User: What surface does this 67-residue minibinder cover on its target, the C-terminal phosphagen kinase domain of arginine kinase Oct f 2 from Amphioctopus fangsiao?

Target: MIVSTRVRVGRSHDSFGFPPVLKKDDRIKMEQVSVEALKSLDGELAGSYFPLANMSADVQKQLTEDHFLFNDSDRFLKAASGYDDWPIGRGIYFSENKTFLCWVNEEDHLRLISMQKGGNLGEVYKRLVSAINKMEKKLNFAKKDNMGYLTFCPSNLGTTMRASVHIKIPKLSQRSDFKSICDKYNLQARGIHGEHTESVCGVYDISNKRRMGLTEYEAVTEMMRGVNEIIREETNS

Starting binder: MPLSKLTVAEILEAFLDKWEKSGGNAEKTYAFFKDLAKEFPPDSPQYQYIQQILAALQEEIEEERRQ

Predicted starting complex, target first:
């Protein structure tokens, strides 16, 4: 029933300005210290870093097919000076088995992503926490007591966390009470349409809405309860 | 400097400052930024950024009211 699971966080280095004010030389320096931290990852997190600048056509094709590649097409970010010196200082790290990904200098300094097929949200979350903890041994992330981790994107402020599942719910998604079930657990549901050439009926992206006023663990726990309810309701429909 | 000349980065700093000074009060912070949005054209990056702030605060305000 659950096709895939993904958890993502944003992080900012405490010693660098936010992306719109970050100058070229500092962006390159921030990339370098980020890459040093990423290269220290081991075990299931071990992988490779690929700068966007001078990226080989083969790597670019692979990342595009995997939906890992990011670009400079966001109109808001362009207007907010988010793409200055593009693509210098931008890059992508991913683990050998593609269960961990880090975007460097996309919208935020760092976007760390843990993902896998199937519905084991706990395993995906634990992998992400492991990566964050290892990187914190080398990096200092910007944080404020009453907010949590700081990011440029305001929808991330707080936990910075978006947990999501792709789930097949062809029966529940047609019920009039589907929205109220999602609302009970503060979940956002989006039908999967407009994807490339594939149409998948009854598949939804289900994600947490709240970032402020709770911990990462509380947000994941609420998400897990909501997804379990959705599975129960779909099974009993 | 007039509020209408704030950059997006300065608006973020104002949000962090207002959030801290209000003790993390979502309703007070929302009211401040609702008014601040009026200083910018709707098609400006400042206005769009403030709308993202207001949307994030609205989710928190709605959750607080459910409790």
């Amino acid at each position: 029933m659950i096709v895939s699971t993904r958890v993502r966080v944003g992080r900012s280095h405490d010693s660098f300005g936010f992306p719109p004010v970050l100058k070229k030389d500092d962006r390159i320096k921030m990339e370098q210290v980020s890459v040093e931290a990423l290269k220290s990852l081991d075990g299931e997190l071990a992988g490779s870093y690929f700068p966007l600048a001078n990226m080989s056509a083969d790597v670019q094709k692979q990342l595009t097919e995997d939906h890992f590649l990011f670009n400079d097409s966001d109109r808001f970010l362009k207007a907010a000076s988010g793409y200055d010196d593009w693509p210098i200082g931008r890059g992508i790290y991913f683990s050998e088995n593609k269960t961990f990904l880090c975007w460097v200098n996309e919208e935020d300094h760092l976007r760390l992503i843990s993902m896998q097929k199937g519905g084991n949200l706990g395993e995906v979350y634990k992998r992400l926490v492991s990566a964050i903890n290892k990187m914190e041994k080398k990096l200092n992330f910007a944080k404020k007591d009453n907010m949590g981790y700081l990011t440029f994107c305001p929808s991330n402020l707080g936990t910075t966390m978006r947990a999501s599942v792709h789930i097949k719910i062809p029966k529940l998604s047609q019920r009039s009470d589907f929205k109220s079930i999602c609302d009970k657990y503060n979940l956002q549901a989006r039908g999967i349409h407009g994807e490339h050439t594939e149409s998948v009926c009854g598949v939804y992206d289900i994600s947490n809405k709240r970032r402020m006023g709770l911990t990462e663990y509380e947000a994941v726990t609420e998400m897990m309860r909501g997804v379990n309810e959705i599975i129960r309701e779909e099974t009993n429909s | 400097m007039p509020l209408s000349k704030l950059t997006v980065a300065e608006i973020l700093e104002a949000f962090l400052d207002k959030w801290e000074k209000s003790g993390g009060n979502a309703e007070k912070t929302y009211a401040f930024f609702k008014d601040l949005a009026k200083e910018f054209p709707p098609d400006s990056p400042q206005y769009q950024y403030i709308q993202q702030i207001l949307a994030a605060l609205q989710e928190e305000i709605e959750e607080e009211r459910r409790q």

Expert: It covers a hydrophobic patch with a polar rim. Binder helix 1 lies across target Phe18, Met147, Leu150, Phe152 and Leu157, with Lys144 at the edge. Helix 3 runs from target Phe76 over Pro154 and Met212 to Asn186 and Arg210. All structures and binding effects here are computed predictions, not measurements.

User: What does E60D do?

Expert: Predicted affinity stays about level, so the parent sequence, the best design so far, is unchanged. Binder Glu60 in helix 3 forms a salt bridge with target Arg210. The shorter aspartate loses it and only grazes target Met212, which suggests that this bridge contributes little here.

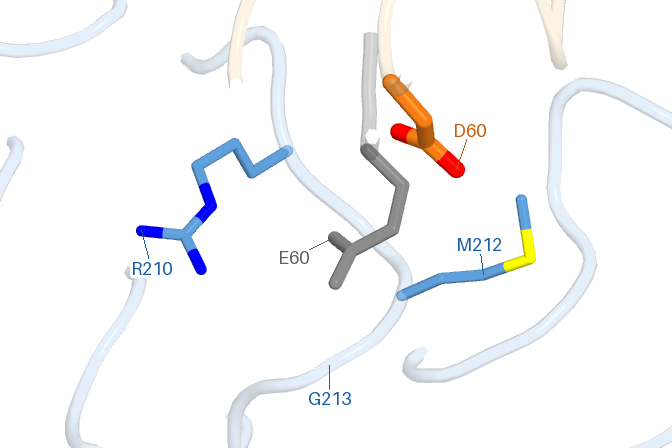
E60D, with the old side chain in gray, the new one in orange, and target Arg210, Met212 and Gly213 in blue. These views use one predicted model apiece and draw its polar contacts as dashes; the text counts only contacts that most of the models share.

User: And Q52E?

Expert: The modelled interaction gets weaker. Binder Gln52 in helix 3 rests against target Pro154. Glutamate has nearly the same shape but adds a charge, which may be costly beside a nonpolar ring. The mutant cannot be placed reliably, so this remains a guess.

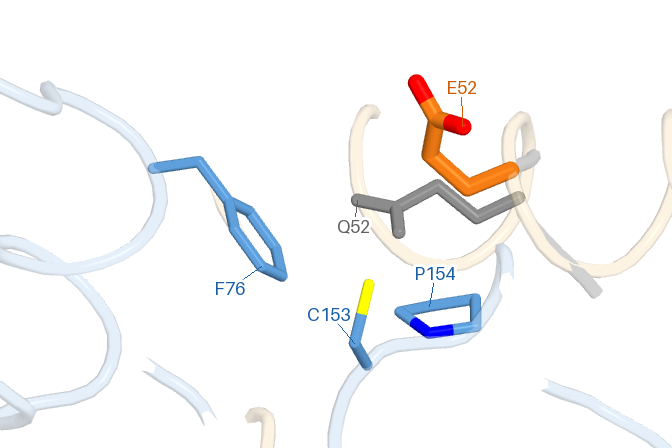
Q52E beside target Phe76, Cys153 and Pro154.

User: How does F15L fare?

Expert: It is predicted to weaken binding. Binder Phe15 in helix 1 sits against target Met147 and Leu157. Leucine is also hydrophobic but may fill that space less well, though its own contacts are uncertain.

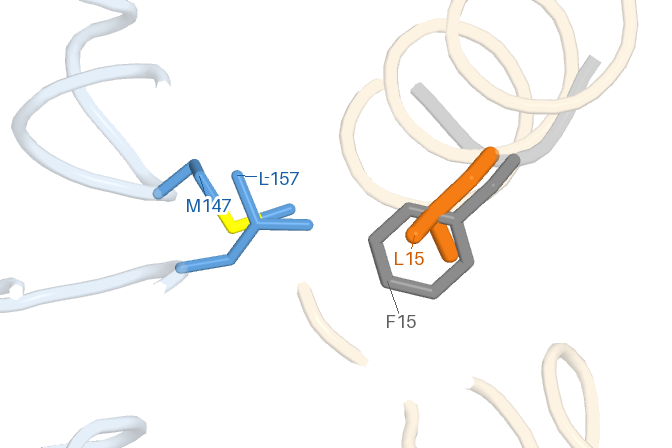
F15L with target Met147 and Leu157.

User: What about L12Y?

Expert: Predicted affinity falls. Binder Leu12 in helix 1 nestles against the rings of target Phe18 and Phe152. No dependable arrangement emerges for the mutant, but a bulkier side chain with a polar hydroxyl plausibly fits this greasy spot poorly.

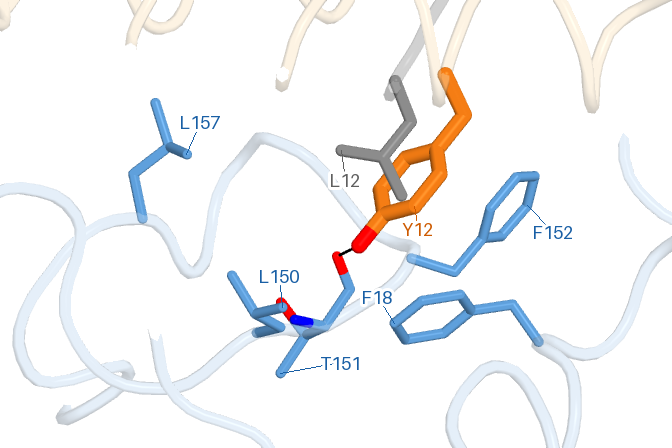
L12Y among target Phe18, Leu150, Thr151, Phe152 and Leu157.

User: What happens with E20L/G23S/E59Y?

Expert: The modelled interface deteriorates sharply, leaving the binder's placement unclear. In the parent sequence, Glu20 in helix 1 forms a salt bridge with target Lys144, loop residue Gly23 brushes target Asn146, and Glu59 in helix 3 skims target Lys209. Leucine cannot keep the bridge, serine may restrict the loop, and tyrosine removes a charge near a lysine. The loss cannot be assigned to any one change.

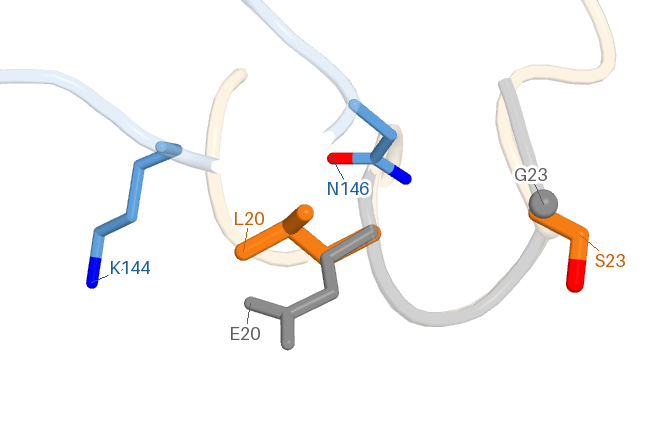
E20L and G23S near target Lys144 and Asn146.

User: And F15V?

Expert: Predicted affinity falls steeply, with no trustworthy model of the new contacts. Valine is smaller than leucine and less suited to a helix. Both mutants at this position suggest that the binder needs the reach of Phe15 to cover target Met147 and Leu157.

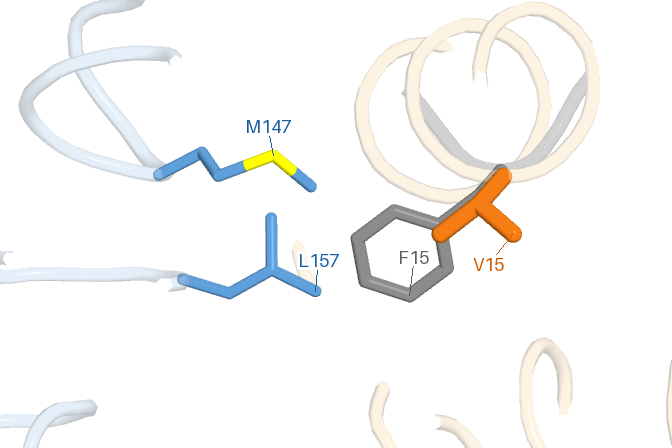
F15V with target Met147 and Leu157.

User: What does P45A do?

Expert: It is predicted to diminish binding. Binder Pro45, early in helix 3, lies against target Phe76 and Ala79. Alanine offers less surface and less backbone rigidity. Either could matter, but the mutant's position on the target is too uncertain to tell.

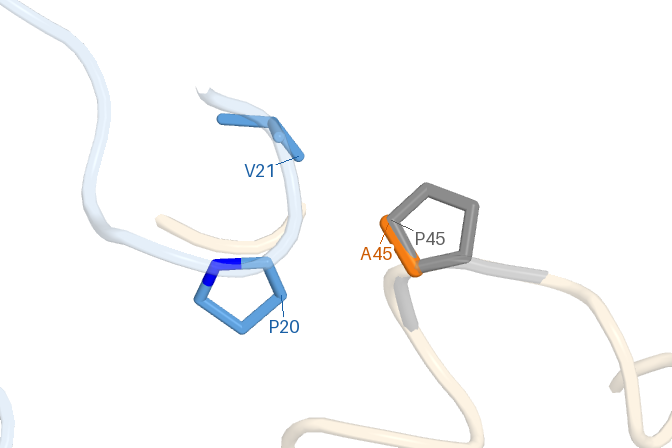
P45A, with the old binder laid onto the new pose and target Pro20 and Val21 drawn.

User: How about A56V?

Expert: The modelled interaction gets stronger, and this mutant becomes the parent sequence. Binder Ala56 in helix 3 hardly reaches target Pro154 and Met212, whereas valine presses against Pro154 and Ser155. Its extra methyl groups probably fill spare room at the interface. Binder Pro45 also picks up target Ala80.

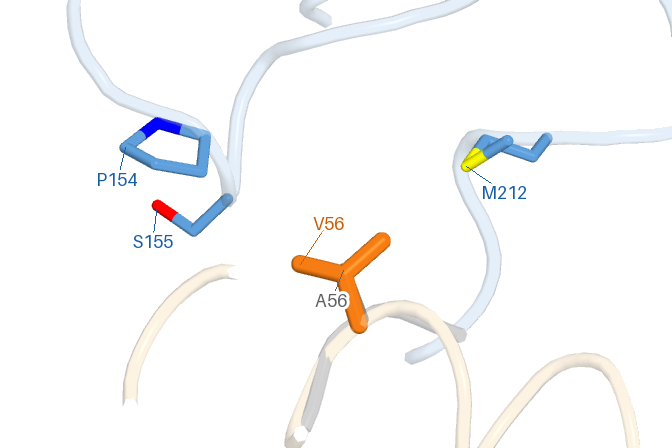
A56V with target Pro154, Ser155 and Met212.

User: What does E60D do alongside Val56?

Expert: Here predicted affinity falls. Both glutamate and aspartate contact target Met212, so the cause may lie elsewhere. Binder Val56 loses target Pro154, and binder Glu63 trades its salt bridge with target Arg210 for one with Lys209. New packing, including binder Leu12 on target Leu157, apparently does not compensate.

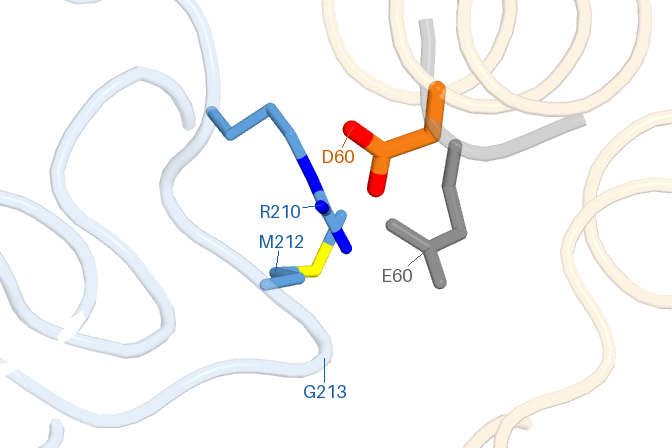
E60D near target Arg210, Met212 and Gly213.

User: And E63Y?

Expert: The modelled interface improves, and the change is carried forward. Binder Glu63 in helix 3 hydrogen-bonds to target Asn186 and forms a salt bridge with Arg210. Tyrosine lies against both and hydrogen-bonds to Arg210. A broad ring with a polar tip seems to suit this rim better than a charge does.

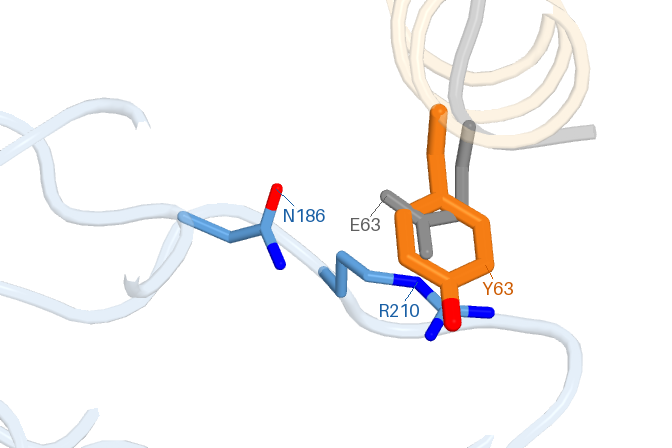
E63Y with target Asn186 and Arg210.

User: What comes of A9V?

Expert: It is predicted to boost binding and joins the parent sequence. Binder Ala9 in helix 1 only skims target Pro20 and Val21. Valine makes fuller contact with both and reaches target Phe18, probably burying more nonpolar surface.

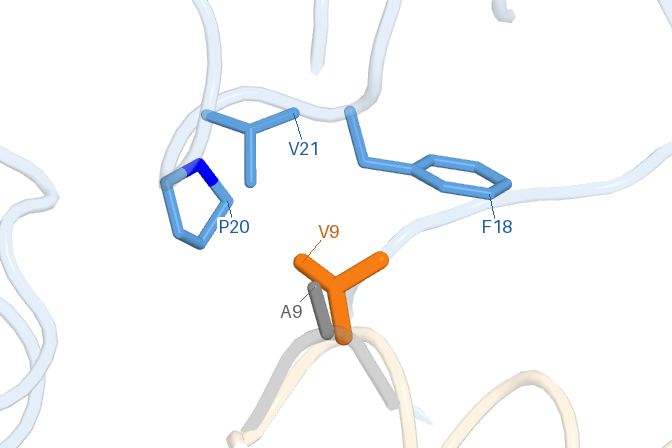
A9V with target Phe18, Pro20 and Val21.

User: What about L16F/W19L/E60I?

Expert: The modelled interaction gets weaker. In binder helix 1, Phe16 keeps target Met147 and Leu150 but exchanges Lys144 for Phe18. Binder Trp19 contacts target Met147 and Met212 and hydrogen-bonds to the Asn146 backbone, while leucine, with no side-chain donor, meets only Leu157. Binder Ile60 gives up the salt bridge to target Arg210, and binder Phe15 loses target Met147, although binder Glu59 gains a bridge to target Arg211. Losing the tryptophan is a plausible cause, but no mutant isolates it.

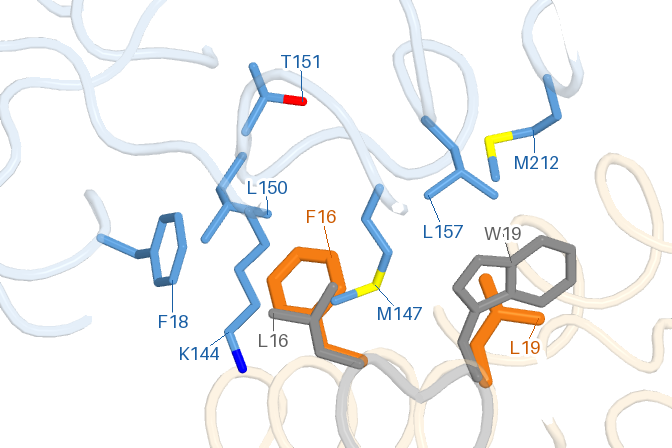
L16F and W19L among target Phe18, Lys144, Met147, Leu150, Leu157 and Met212.

User: And E60D with Val9 and Tyr63 now in place?

Expert: Predicted affinity is essentially unchanged, and Glu60 stays. Aspartate again falls short of target Arg210. Binder Val56 loses target Pro154 and Ser155, while binder Leu57 gains target Met212 and binder Glu20 settles against target Lys144, so the shifts may cancel.

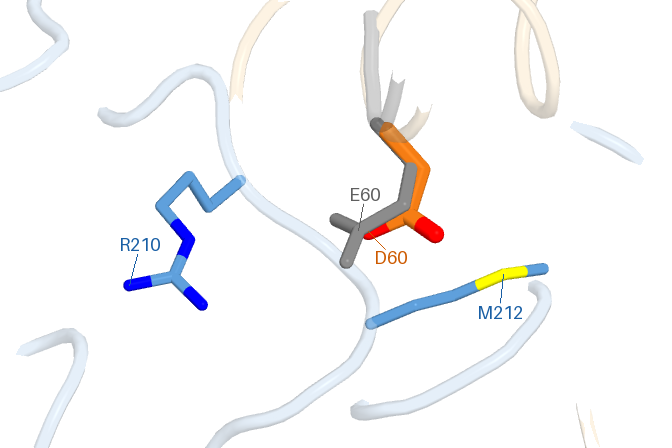
E60D beside target Arg210 and Met212.

User: What does E13Y/D43S/Q52E do?

Expert: Predicted affinity rises slightly, and all three changes enter the parent sequence. Binder Glu13 in helix 1 has no lasting target contact, whereas tyrosine leans on target Phe18. Binder loop position 43 makes no consistent contact either way, and Glu52 keeps target Pro154. Elsewhere, binder Val8 gains target Phe76, while binder Val9 loses target Val21 and binder Ile53 loses target Pro154. The new aromatic contact may help, particularly as Q52E alone is unfavorable in the starting design, but the contributions cannot be separated.

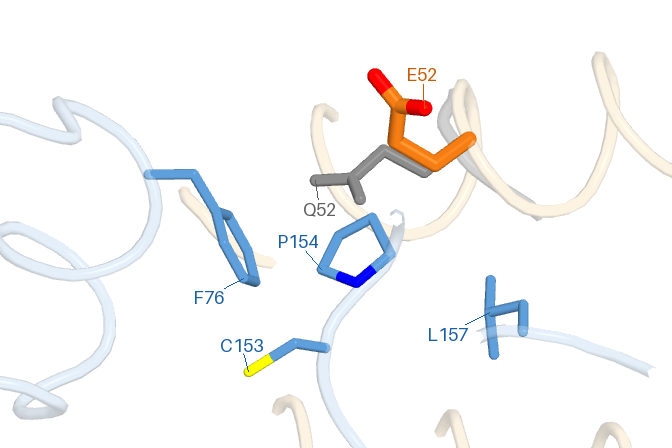
Q52E with target Phe76, Cys153, Pro154 and Leu157.

User: How does V8L fare?

Expert: The modelled interaction holds steady, so Val8 remains. Either side chain at this helix 1 position touches target Phe76 and Phe152, so the extra carbon finds no new partner. Binder Gln48 gains a hydrogen bond to target Arg75, while binder Pro45 loses target Ala80.

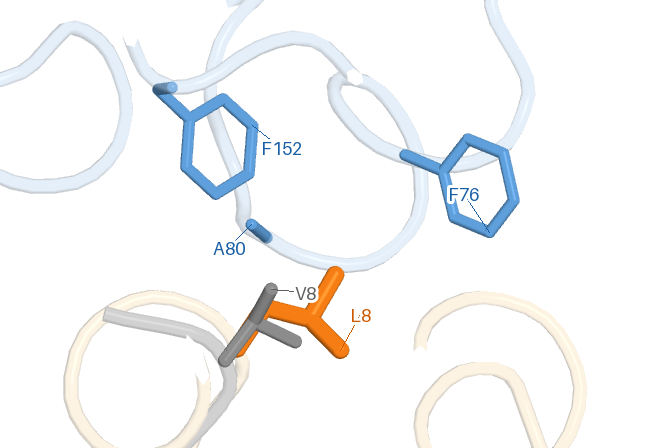
V8L with target Phe76, Ala80 and Phe152.

User: And V8L/L16Y/A55D?

Expert: Predicted binding is about the same, and none of these is kept. Binder Leu8 retains the partners of valine, and Asp55 in helix 3, like alanine, has no stable target contact. Binder Tyr16 keeps target Lys144, Met147 and Leu150 and adds a hydrogen bond to the Thr151 backbone, while binder Glu52 gains a salt bridge with target Arg75. Losses may offset these gains, as binder Val9 leaves target Phe18 and binder Tyr63 leaves target Asn186.

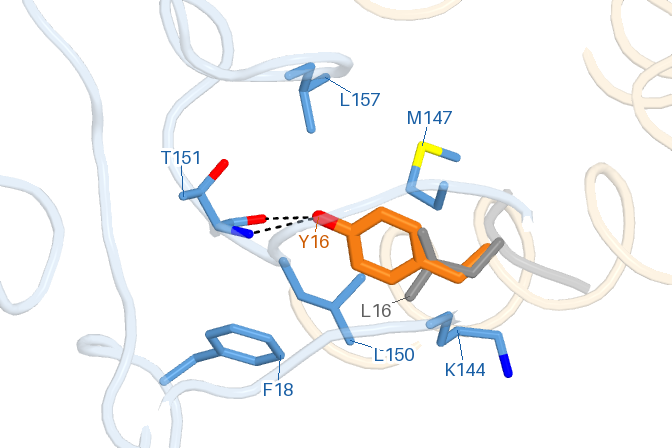
L16Y among target Phe18, Lys144, Met147, Leu150, Thr151 and Leu157.

User: What about E59D?

Expert: The modelled interface deteriorates. Either acid at this helix 3 position only brushes target Lys209, so the local contacts do not explain the result. Aspartate is less favorable in a helix, which might shift the binder: its Val8, Val9 and Leu16 lose target Phe76, Phe18 and Lys144, respectively.

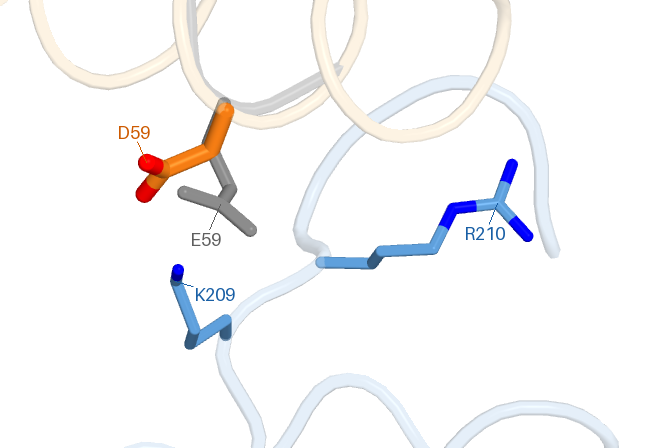
E59D near target Lys209 and Arg210.

User: And L16I?

Expert: Predicted affinity hardly moves, and Leu16 stays. Isoleucine meets the same target residues, Lys144, Met147 and Leu150, suggesting that this site tolerates different branching. Binder Glu20 loses its salt bridge with target Lys144, and binder Val8 loses target Phe76, at no evident cost.

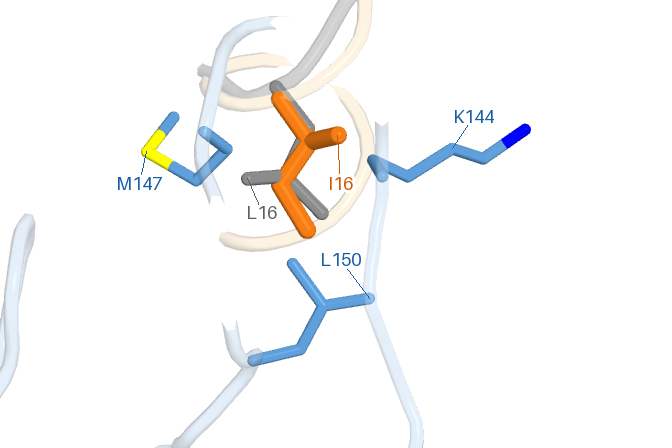
L16I with target Lys144, Met147 and Leu150.

User: Which design comes out best overall?

Expert: The one carrying A9V/E13Y/D43S/Q52E/A56V/E63Y. Its modelled interaction is far stronger than that of the starting design, although confidence in the predicted interface is only moderate.

Final binder: MPLSKLTVVEILYAFLDKWEKSGGNAEKTYAFFKDLAKEFPPSSPQYQYIQEILAVLQEEIEYERRQ

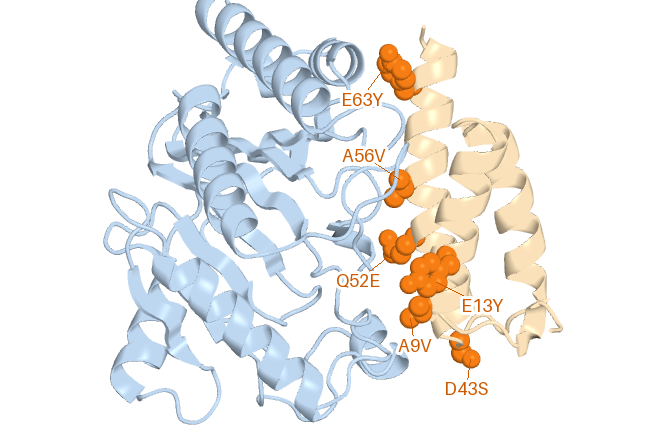
The whole final complex, with the target in pale blue, the binder in pale orange and side chains that differ from the start as orange spheres.

User: What does this target want from a binder?

Expert: The predictions favor a closely fitted hydrophobic core. In binder helix 1, that means leucine at 12 against target Phe18 and Phe152, and phenylalanine at 15 against target Met147 and Leu157, probably supported by tryptophan at 19. In helix 3, they favor proline at 45. Binder Tyr49 contacts target Phe76, Phe152 and Pro154 in both the starting and final designs, though no mutant tests it.

Around that core, they favor valine over alanine at binder positions 9 and 56, tyrosine at 63 against target Asn186 and Arg210, and possibly tyrosine at 13. Binder positions 8 and 16 accept similar hydrophobic side chains.

They argue against shrinking binder Phe15, placing tyrosine at 12, or making E20L/G23S/E59Y together. Glutamate is also the safer acid at binder positions 59 and 60, since aspartate is predicted to weaken binding at 59 and is neutral at best at 60.